Target, a DUF3791 domain-containing protein from Bacillota: MSEQEELTFMQTRLIRLASEEWHMPVERVVELFRKADVFDYIETGYGIFHCEGDEAVLEDIAEFLERKGISVNA

Starting design, a 91-residue minibinder: MSSKEEIIELIEKLIGKLKSFEGREKLKESELEEIKEEIDVIAKKVYQRYGLEEALKFIRIMQEAGKDRDFEKIRKEKEKQLEKLEKEENQ

Folding the sequences together gives this model.
């Protein structure tokens, strides 16, 4: 699998996991990710993120969104 | 390298696995993880073939089917993928 395919898989998987963890539709997750440049954040950090557990990566993304003024938790 | 036929075959494999669990009250954690992994693989292939919007629709349908244990939603998604194959071949 190419690096681009691995990144796409990770981004797609994180969208599903975020949808389930944050209790929002996948379309809303993508809207937030686009607005805050989360896809770019994941790509830049891929080397670290693919070595972490999914839950840790989701926490990192939630903190990144929070720093941009977007809350995904209650 | 993902073809329409490959996506349809993966959905058929997923349906067969889900039917093998029919009648059980709950699934083992490993079985649930396998199902979710197969969903993620199909979603990636749909994304590569048809774009992100279609992958999101697929994920949402699978999430709803999992909550309801509603195999009809999964079969309808397979029929939709077959329709896309037929339209592309006719153009």

The site on the target is mostly helical. It combines nonpolar side chains (Phe9, Val26, Val30) with positive ones (Arg13, Arg16) and negative ones (Glu5, Glu20, Glu27), and the binder faces it with helices 2 and 3. All structures and outcomes here are computed by a model, and none has been tested experimentally.

Each round changes the binder and compares the result with the best design so far. Changes are discarded unless described as kept.

## Round 1: Gln48 and Gln63

Gln48 grazes target Glu5, and Gln63 lies lightly against target Arg16, Ser19, Glu20 and Val26. What follows from changing Gln48 to Leu and Gln63 to Glu?

Prediction: The variant is a much poorer predicted binder, with no reliable placement on the target. Glu63 may be repelled by target Glu20, though Leu48 could share the blame.

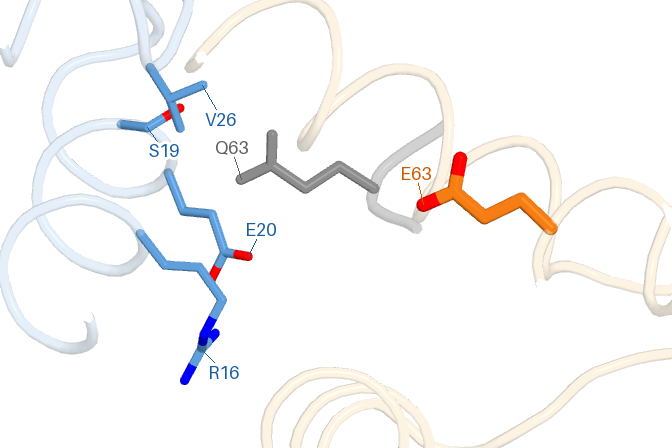
Gln63 to Glu, overlaid on the earlier pose near target Arg16, Ser19, Glu20 and Val26, with the old side chain gray, the new one orange and target residues blue. Dashes in these pictures mark polar contacts in a single prediction; the text follows the consensus of the predictions, so the two can differ.

## Round 2: Gln63

What if Gln63, at the same lightly contacted patch, changes to Arg alone?

Prediction: Predicted affinity falls sharply, and the model cannot settle on a pose. With target Arg16 and Glu20 both close, either charge here may meet a repelling neighbor.

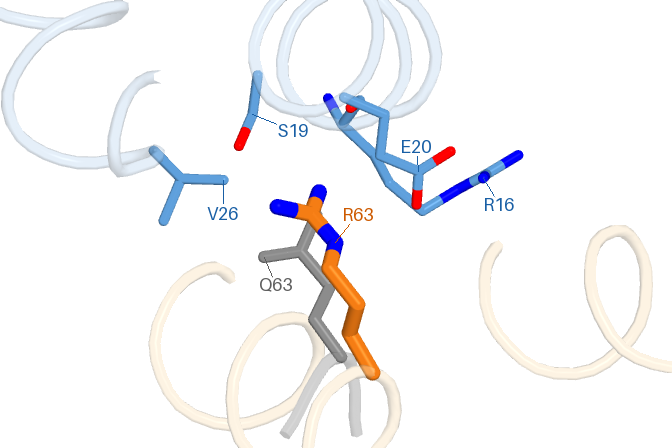
Gln63 to Arg, overlaid on the earlier pose near target Arg16, Ser19, Glu20 and Val26.

## Round 3: Leu52 and Arg60

On helix 3, Leu52 rests against target Val30, and Arg60 forms a salt bridge with target Glu27. How does Leu52 to Ser with Arg60 to Val fare?

Prediction: The pair is predicted to impair binding severely, leaving the pose uncertain. Serine offers little nonpolar surface and valine has no charge, so either loss could matter.

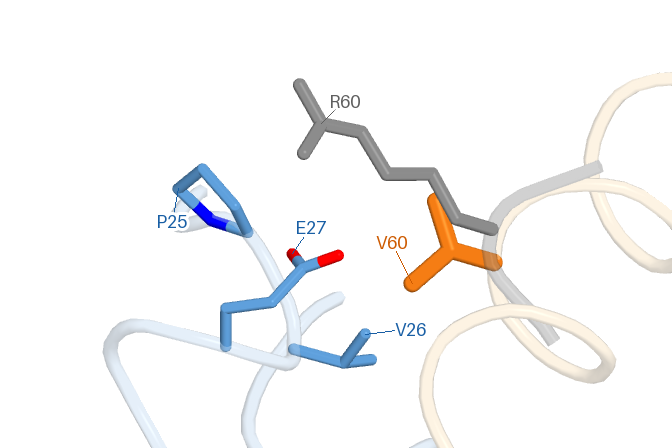
Arg60 to Val, overlaid on the earlier pose near target Pro25, Val26 and Glu27.

## Round 4: Lys44

Lys44, on helix 2, leans on target Phe9. What does Lys44 to Phe do?

Prediction: Predicted affinity rises greatly, and Phe44 is kept. The ring touches target Met1, Glu5 and Thr8 as well as Phe9. It probably covers this partly nonpolar patch better than a flexible, charged lysine can.

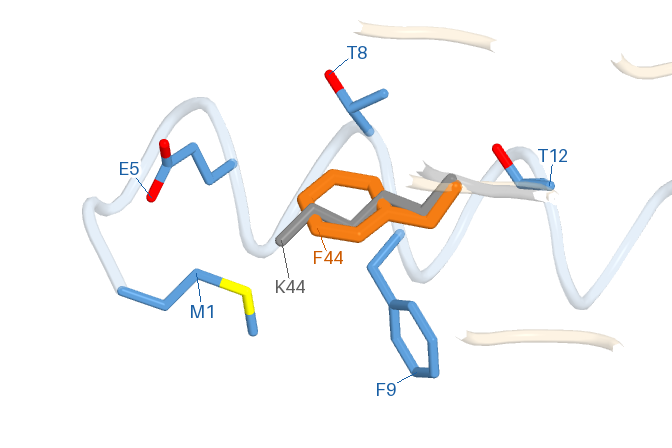
Lys44 to Phe among target Met1, Glu5, Thr8, Phe9 and Thr12.

## Round 5: Asp40 and Leu56

Asp40, on helix 2, touches target Phe9 and forms salt bridges with target Arg13 and Arg16. Leu56, on helix 3, sits against target Val26, Glu27 and Val30. What comes of Asp40 to Gln with Leu56 to Met?

Prediction: By the model, binding is far less likely, and no dependable pose emerges. Neutral glutamine cannot form salt bridges, a plausible cause, but the effect of Met56 cannot be separated.

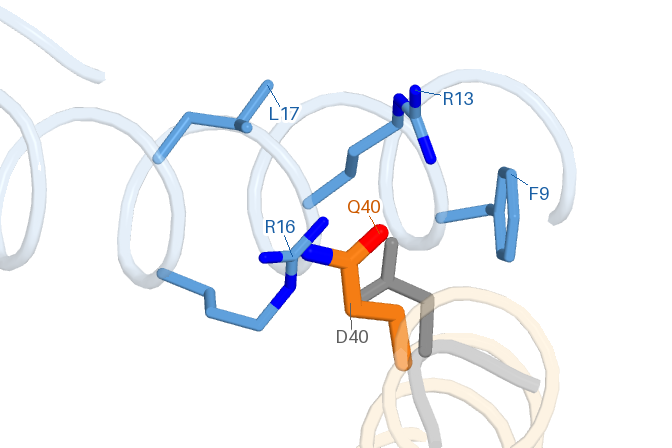
Asp40 to Gln, overlaid on the earlier pose near target Phe9, Arg13, Arg16 and Leu17.

## Round 6: Asp40

Asp40 contacts target Phe9 as well as the arginines. How does Asp40 to Tyr fare?

Prediction: This is a far poorer predicted binder, which the model cannot dock with confidence. Any contact a ring could make with target Phe9 apparently fails to replace the negative charge.

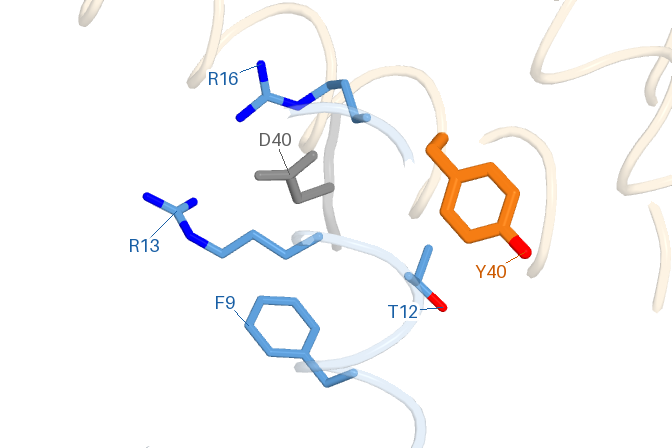
Asp40 to Tyr, overlaid on the earlier pose near target Phe9, Thr12, Arg13 and Arg16.

## Round 7: Glu33

Glu33, on helix 2, has no lasting contact with the target. What is the effect of Glu33 to Asp?

Prediction: Predicted affinity is about the same. Asp33 keeps the charge and also makes no steady contact, so the interface probably changes little.

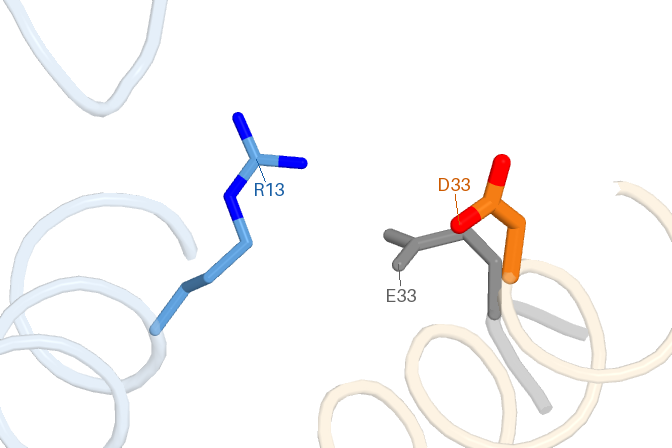
Glu33 to Asp, with target Arg13.

## Round 8: Asp40 and Leu56

Asp40 pairs with the target's arginines, while Leu56 meets target Val26, Glu27 and Val30. What about Asp40 to Tyr with Leu56 to Asn?

Prediction: Predicted affinity drops steeply, and the placement is unreliable. Tyr40 does this alone, so the round says little about polar Asn56.

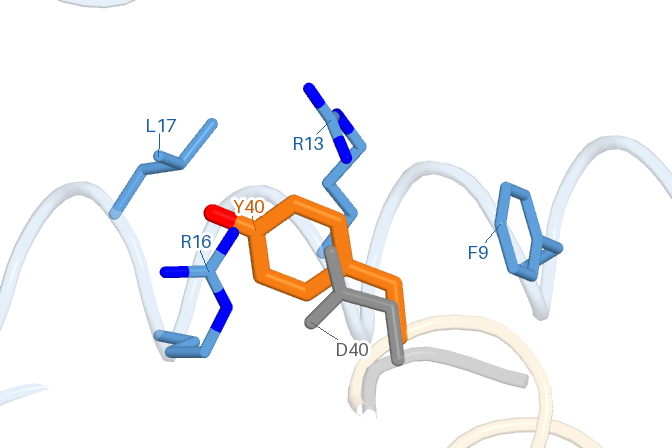
Asp40 to Tyr, overlaid on the earlier pose near target Phe9, Arg13, Arg16 and Leu17.

## Round 9: Lys36

Lys36, on helix 2, forms a salt bridge with target Glu20 but also lies against the like charge of target Arg16. What does Lys36 to Ser do?

Prediction: The change leaves predicted binding essentially level. Ser36 only brushes target Arg16. Losing an attraction and a repulsion together may roughly cancel out.

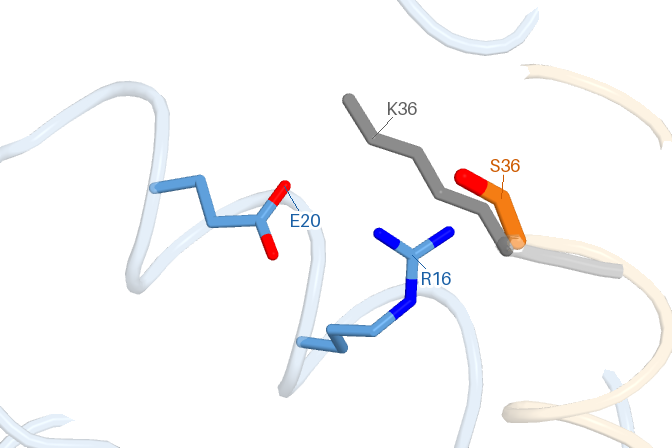
Lys36 to Ser beside target Arg16 and Glu20.

## Round 10: Leu52 and Ile59

Leu52 touches target Val30, and Ile59, also on helix 3, rests on target Arg16. What follows from Leu52 to Thr with Ile59 to Ser?

Prediction: The design is much less likely to bind, by the model, and lacks a convincing pose. Both replacements are smaller and more polar, which probably weakens the packing of helix 3. Neither can be singled out.

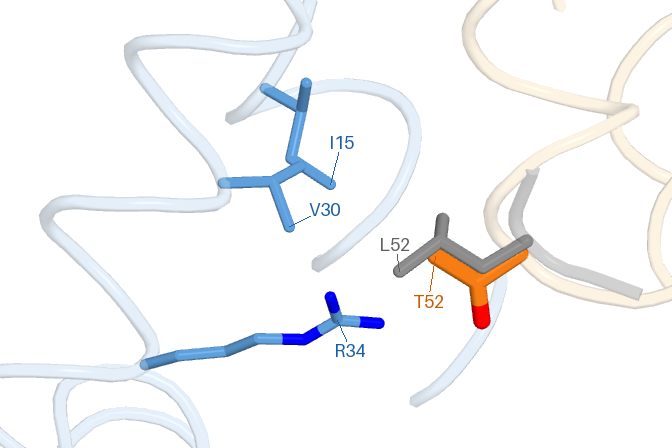
Leu52 to Thr, overlaid on the earlier pose near target Ile15, Val30 and Arg34.

## Round 11: Asp40

What happens when Asp40, set against target Phe9, Arg13 and Arg16, changes to Leu?

Prediction: Leucine is predicted to impair binding greatly, and the pose becomes doubtful. It branches like aspartate but presumably leaves the target's arginines without a countercharge.

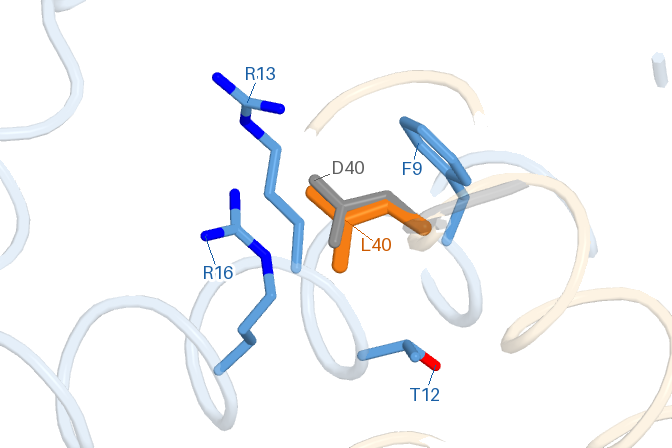
Asp40 to Leu, overlaid on the earlier pose near target Phe9, Thr12, Arg13 and Arg16.

## Round 12: Glu37 and Asp40

Glu37 skims target Arg13, one helical turn from Asp40 and its salt bridges. How does Glu37 to Lys with Asp40 to Leu fare?

Prediction: The result is a much poorer predicted binder with no settled placement. Lys37 might repel target Arg13, but Leu40 is enough to account for the loss.

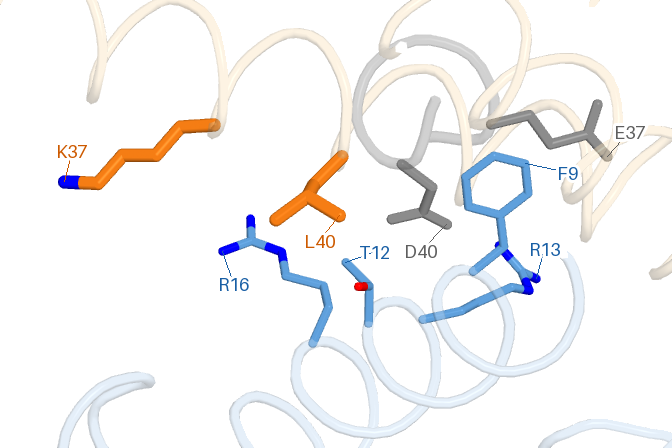
Asp40 to Leu and Glu37 to Lys, with target Phe9, Thr12, Arg13 and Arg16.

## Round 13: Ile59

Ile59 lies against target Arg16. What is the effect of Ile59 to Gln?

Prediction: Predicted affinity falls a long way, and the model is unsure where the binder sits. Arginine has a nonpolar stalk behind its charged tip, and isoleucine probably suits that surface better than a polar side chain does.

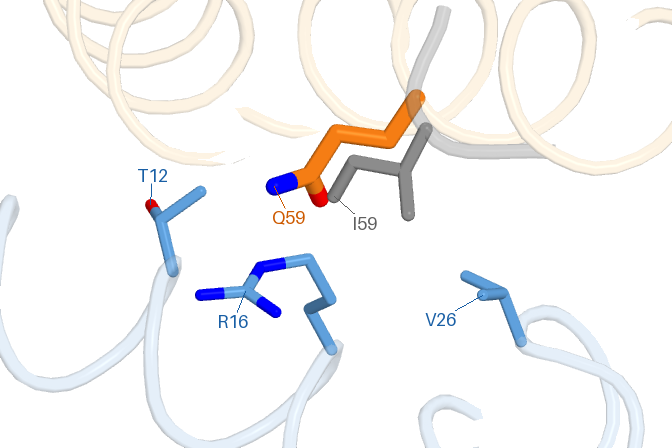
Ile59 to Gln, with target Thr12, Arg16 and Val26.

## Round 14: Phe44 and Gln63

Phe44 covers target Met1, Glu5, Thr8 and Phe9. In the best design so far, Gln63 hydrogen-bonds to target Ser19 and Glu20. What comes of Phe44 to Tyr with Gln63 to Met?

Prediction: The variant is a poorer predicted binder. Tyr44 retains the ring's contacts and adds target Thr12, while Met63 touches target Arg16, Ser19 and Glu20 without hydrogen bonding. Binder Gln48 also loses a hydrogen bond to target Glu5. These lost bonds may explain the decline, though neither change is tested alone.

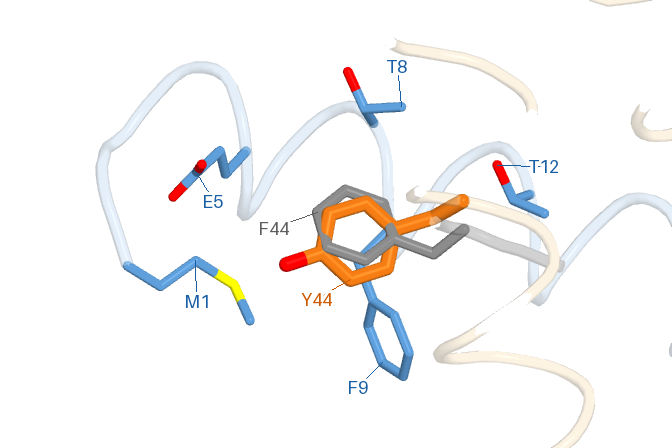
Phe44 to Tyr among target Met1, Glu5, Thr8, Phe9 and Thr12.

## Round 15: Val41 and Phe44

Val41 and Phe44 both touch target Phe9, with Phe44 also reaching target Met1, Glu5 and Thr8. What about Val41 to Tyr with Phe44 to Glu?

Prediction: By the model, binding becomes far less likely, with no trustworthy pose. Glu44 replaces the ring with a negative charge near target Glu5, and bulky Tyr41 may add crowding.

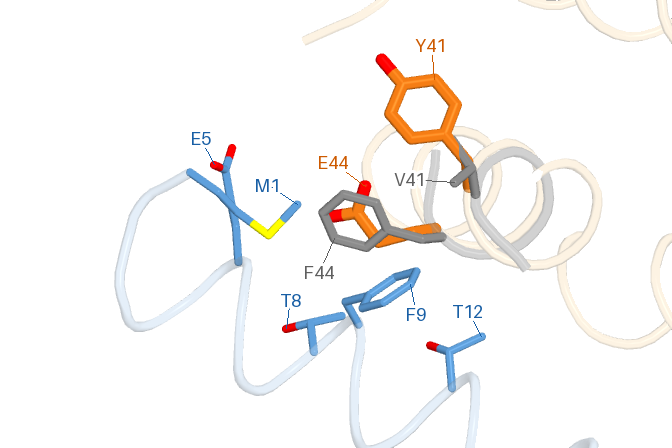
Phe44 to Glu and Val41 to Tyr, with target Met1, Glu5, Thr8, Phe9 and Thr12.

## Round 16: Gly16 and Phe44

Binder Gly16, on helix 1, makes no steady target contact, while Phe44 spans the patch around target Phe9. What follows from Gly16 to Lys with Phe44 to Lys?

Prediction: Predicted affinity falls. Lys16 stays clear of the target, and Lys44 touches only target Phe9. Since this reverses round 4, the missing ring is the likely cause.

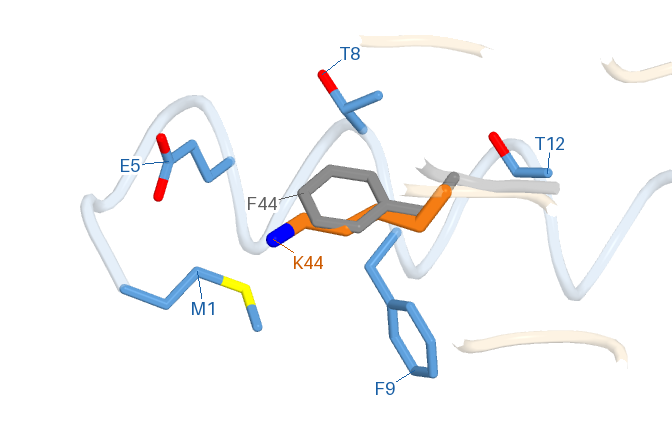
Phe44 to Lys among target Met1, Glu5, Thr8, Phe9 and Thr12.

## Round 17: Asp40

Asp40 bridges target Arg13 and Arg16. What does Asp40 to Asn do?

Prediction: The change is predicted to impair binding severely, and no clear pose remains. Asparagine has nearly the size and shape of aspartate, so this is the strongest hint that charge is what matters here.

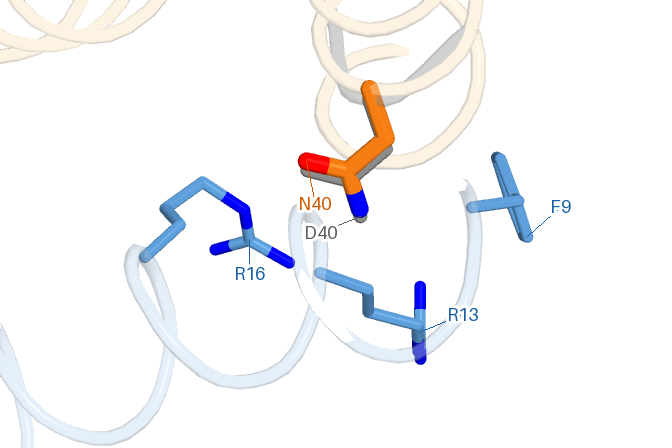
Asp40 to Asn, overlaid on the earlier pose near target Phe9, Arg13 and Arg16.

## Round 18: Ile39 and Glu53

Neither Ile39, on helix 2, nor Glu53, on helix 3, has a steady target contact. How does Ile39 to Glu with Glu53 to Asp fare?

Prediction: This is a better predicted binder, and both changes are kept. Neither new residue holds a contact with the target. Elsewhere, binder Glu33 gains a salt bridge with target Arg16 while nearing the like charge of target Glu20, and binder Lys36 settles against that glutamate. The effect may be indirect, and the contacts do not show which change is responsible.

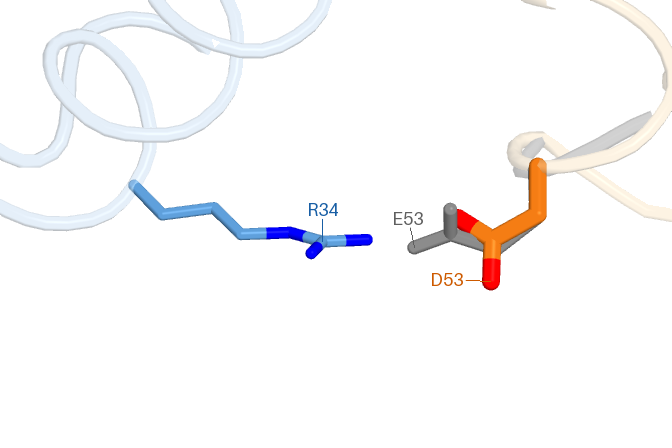
Glu53 to Asp, with target Arg34.

## Round 19: Ser3

Ser3 lies in a loop at the start of the binder, away from the target. What is the effect of Ser3 to Met?

Prediction: By the model, the design is about as likely to bind as before. Met3 makes no steady contact either, which fits the lack of effect.

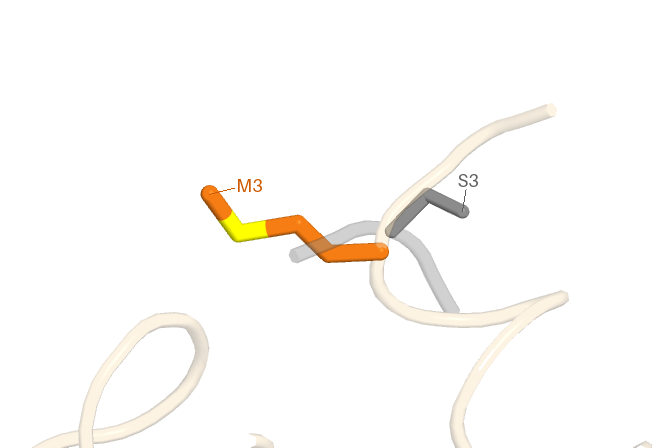
Ser3 to Met, with no target residue close enough to draw.

## What the target wants

The best design overall comes from round 18 and carries Lys44 to Phe, Ile39 to Glu and Glu53 to Asp. It is a far better predicted binder than the start, with a confidently modelled interface.

Final design: MSSKEEIIELIEKLIGKLKSFEGREKLKESELEEIKEEEDVIAFKVYQRYGLDEALKFIRIMQEAGKDRDFEKIRKEKEKQLEKLEKEENQ

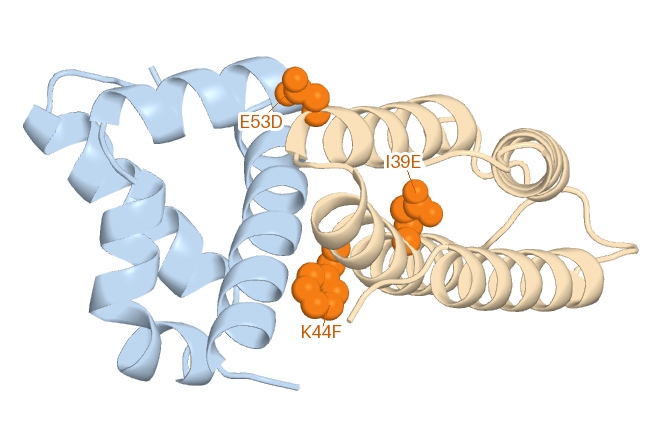
The final complex, with the target pale blue, the binder pale orange and side chains that differ from the start as orange spheres.

On binder helix 2, the predictions favor a negative charge at position 40, facing target Arg13 and Arg16. Every neutral replacement tried, even Asn, loses the pose. They also favor Phe at position 44, spread over target Met1, Glu5, Thr8, Phe9 and Thr12. Nearby, binder Glu33 and Glu37 pair with the arginines, Tyr47 meets target Thr8, and Gln48 hydrogen-bonds to target Glu5. Position 36 tolerates Ser.

On helix 3, the predictions favor nonpolar Ile59 against target Arg16 and Val26, and neutral, hydrogen-bonding Gln63 beside target Ser19 and Glu20. Binder Leu52 and Leu56 cover target Val30, and Arg60 pairs with target Glu27, although these positions are only ever changed alongside others.

The predictions argue against removing the charge at binder position 40, placing a charge at 44 or 63, and making the nonpolar face of helix 3 more polar.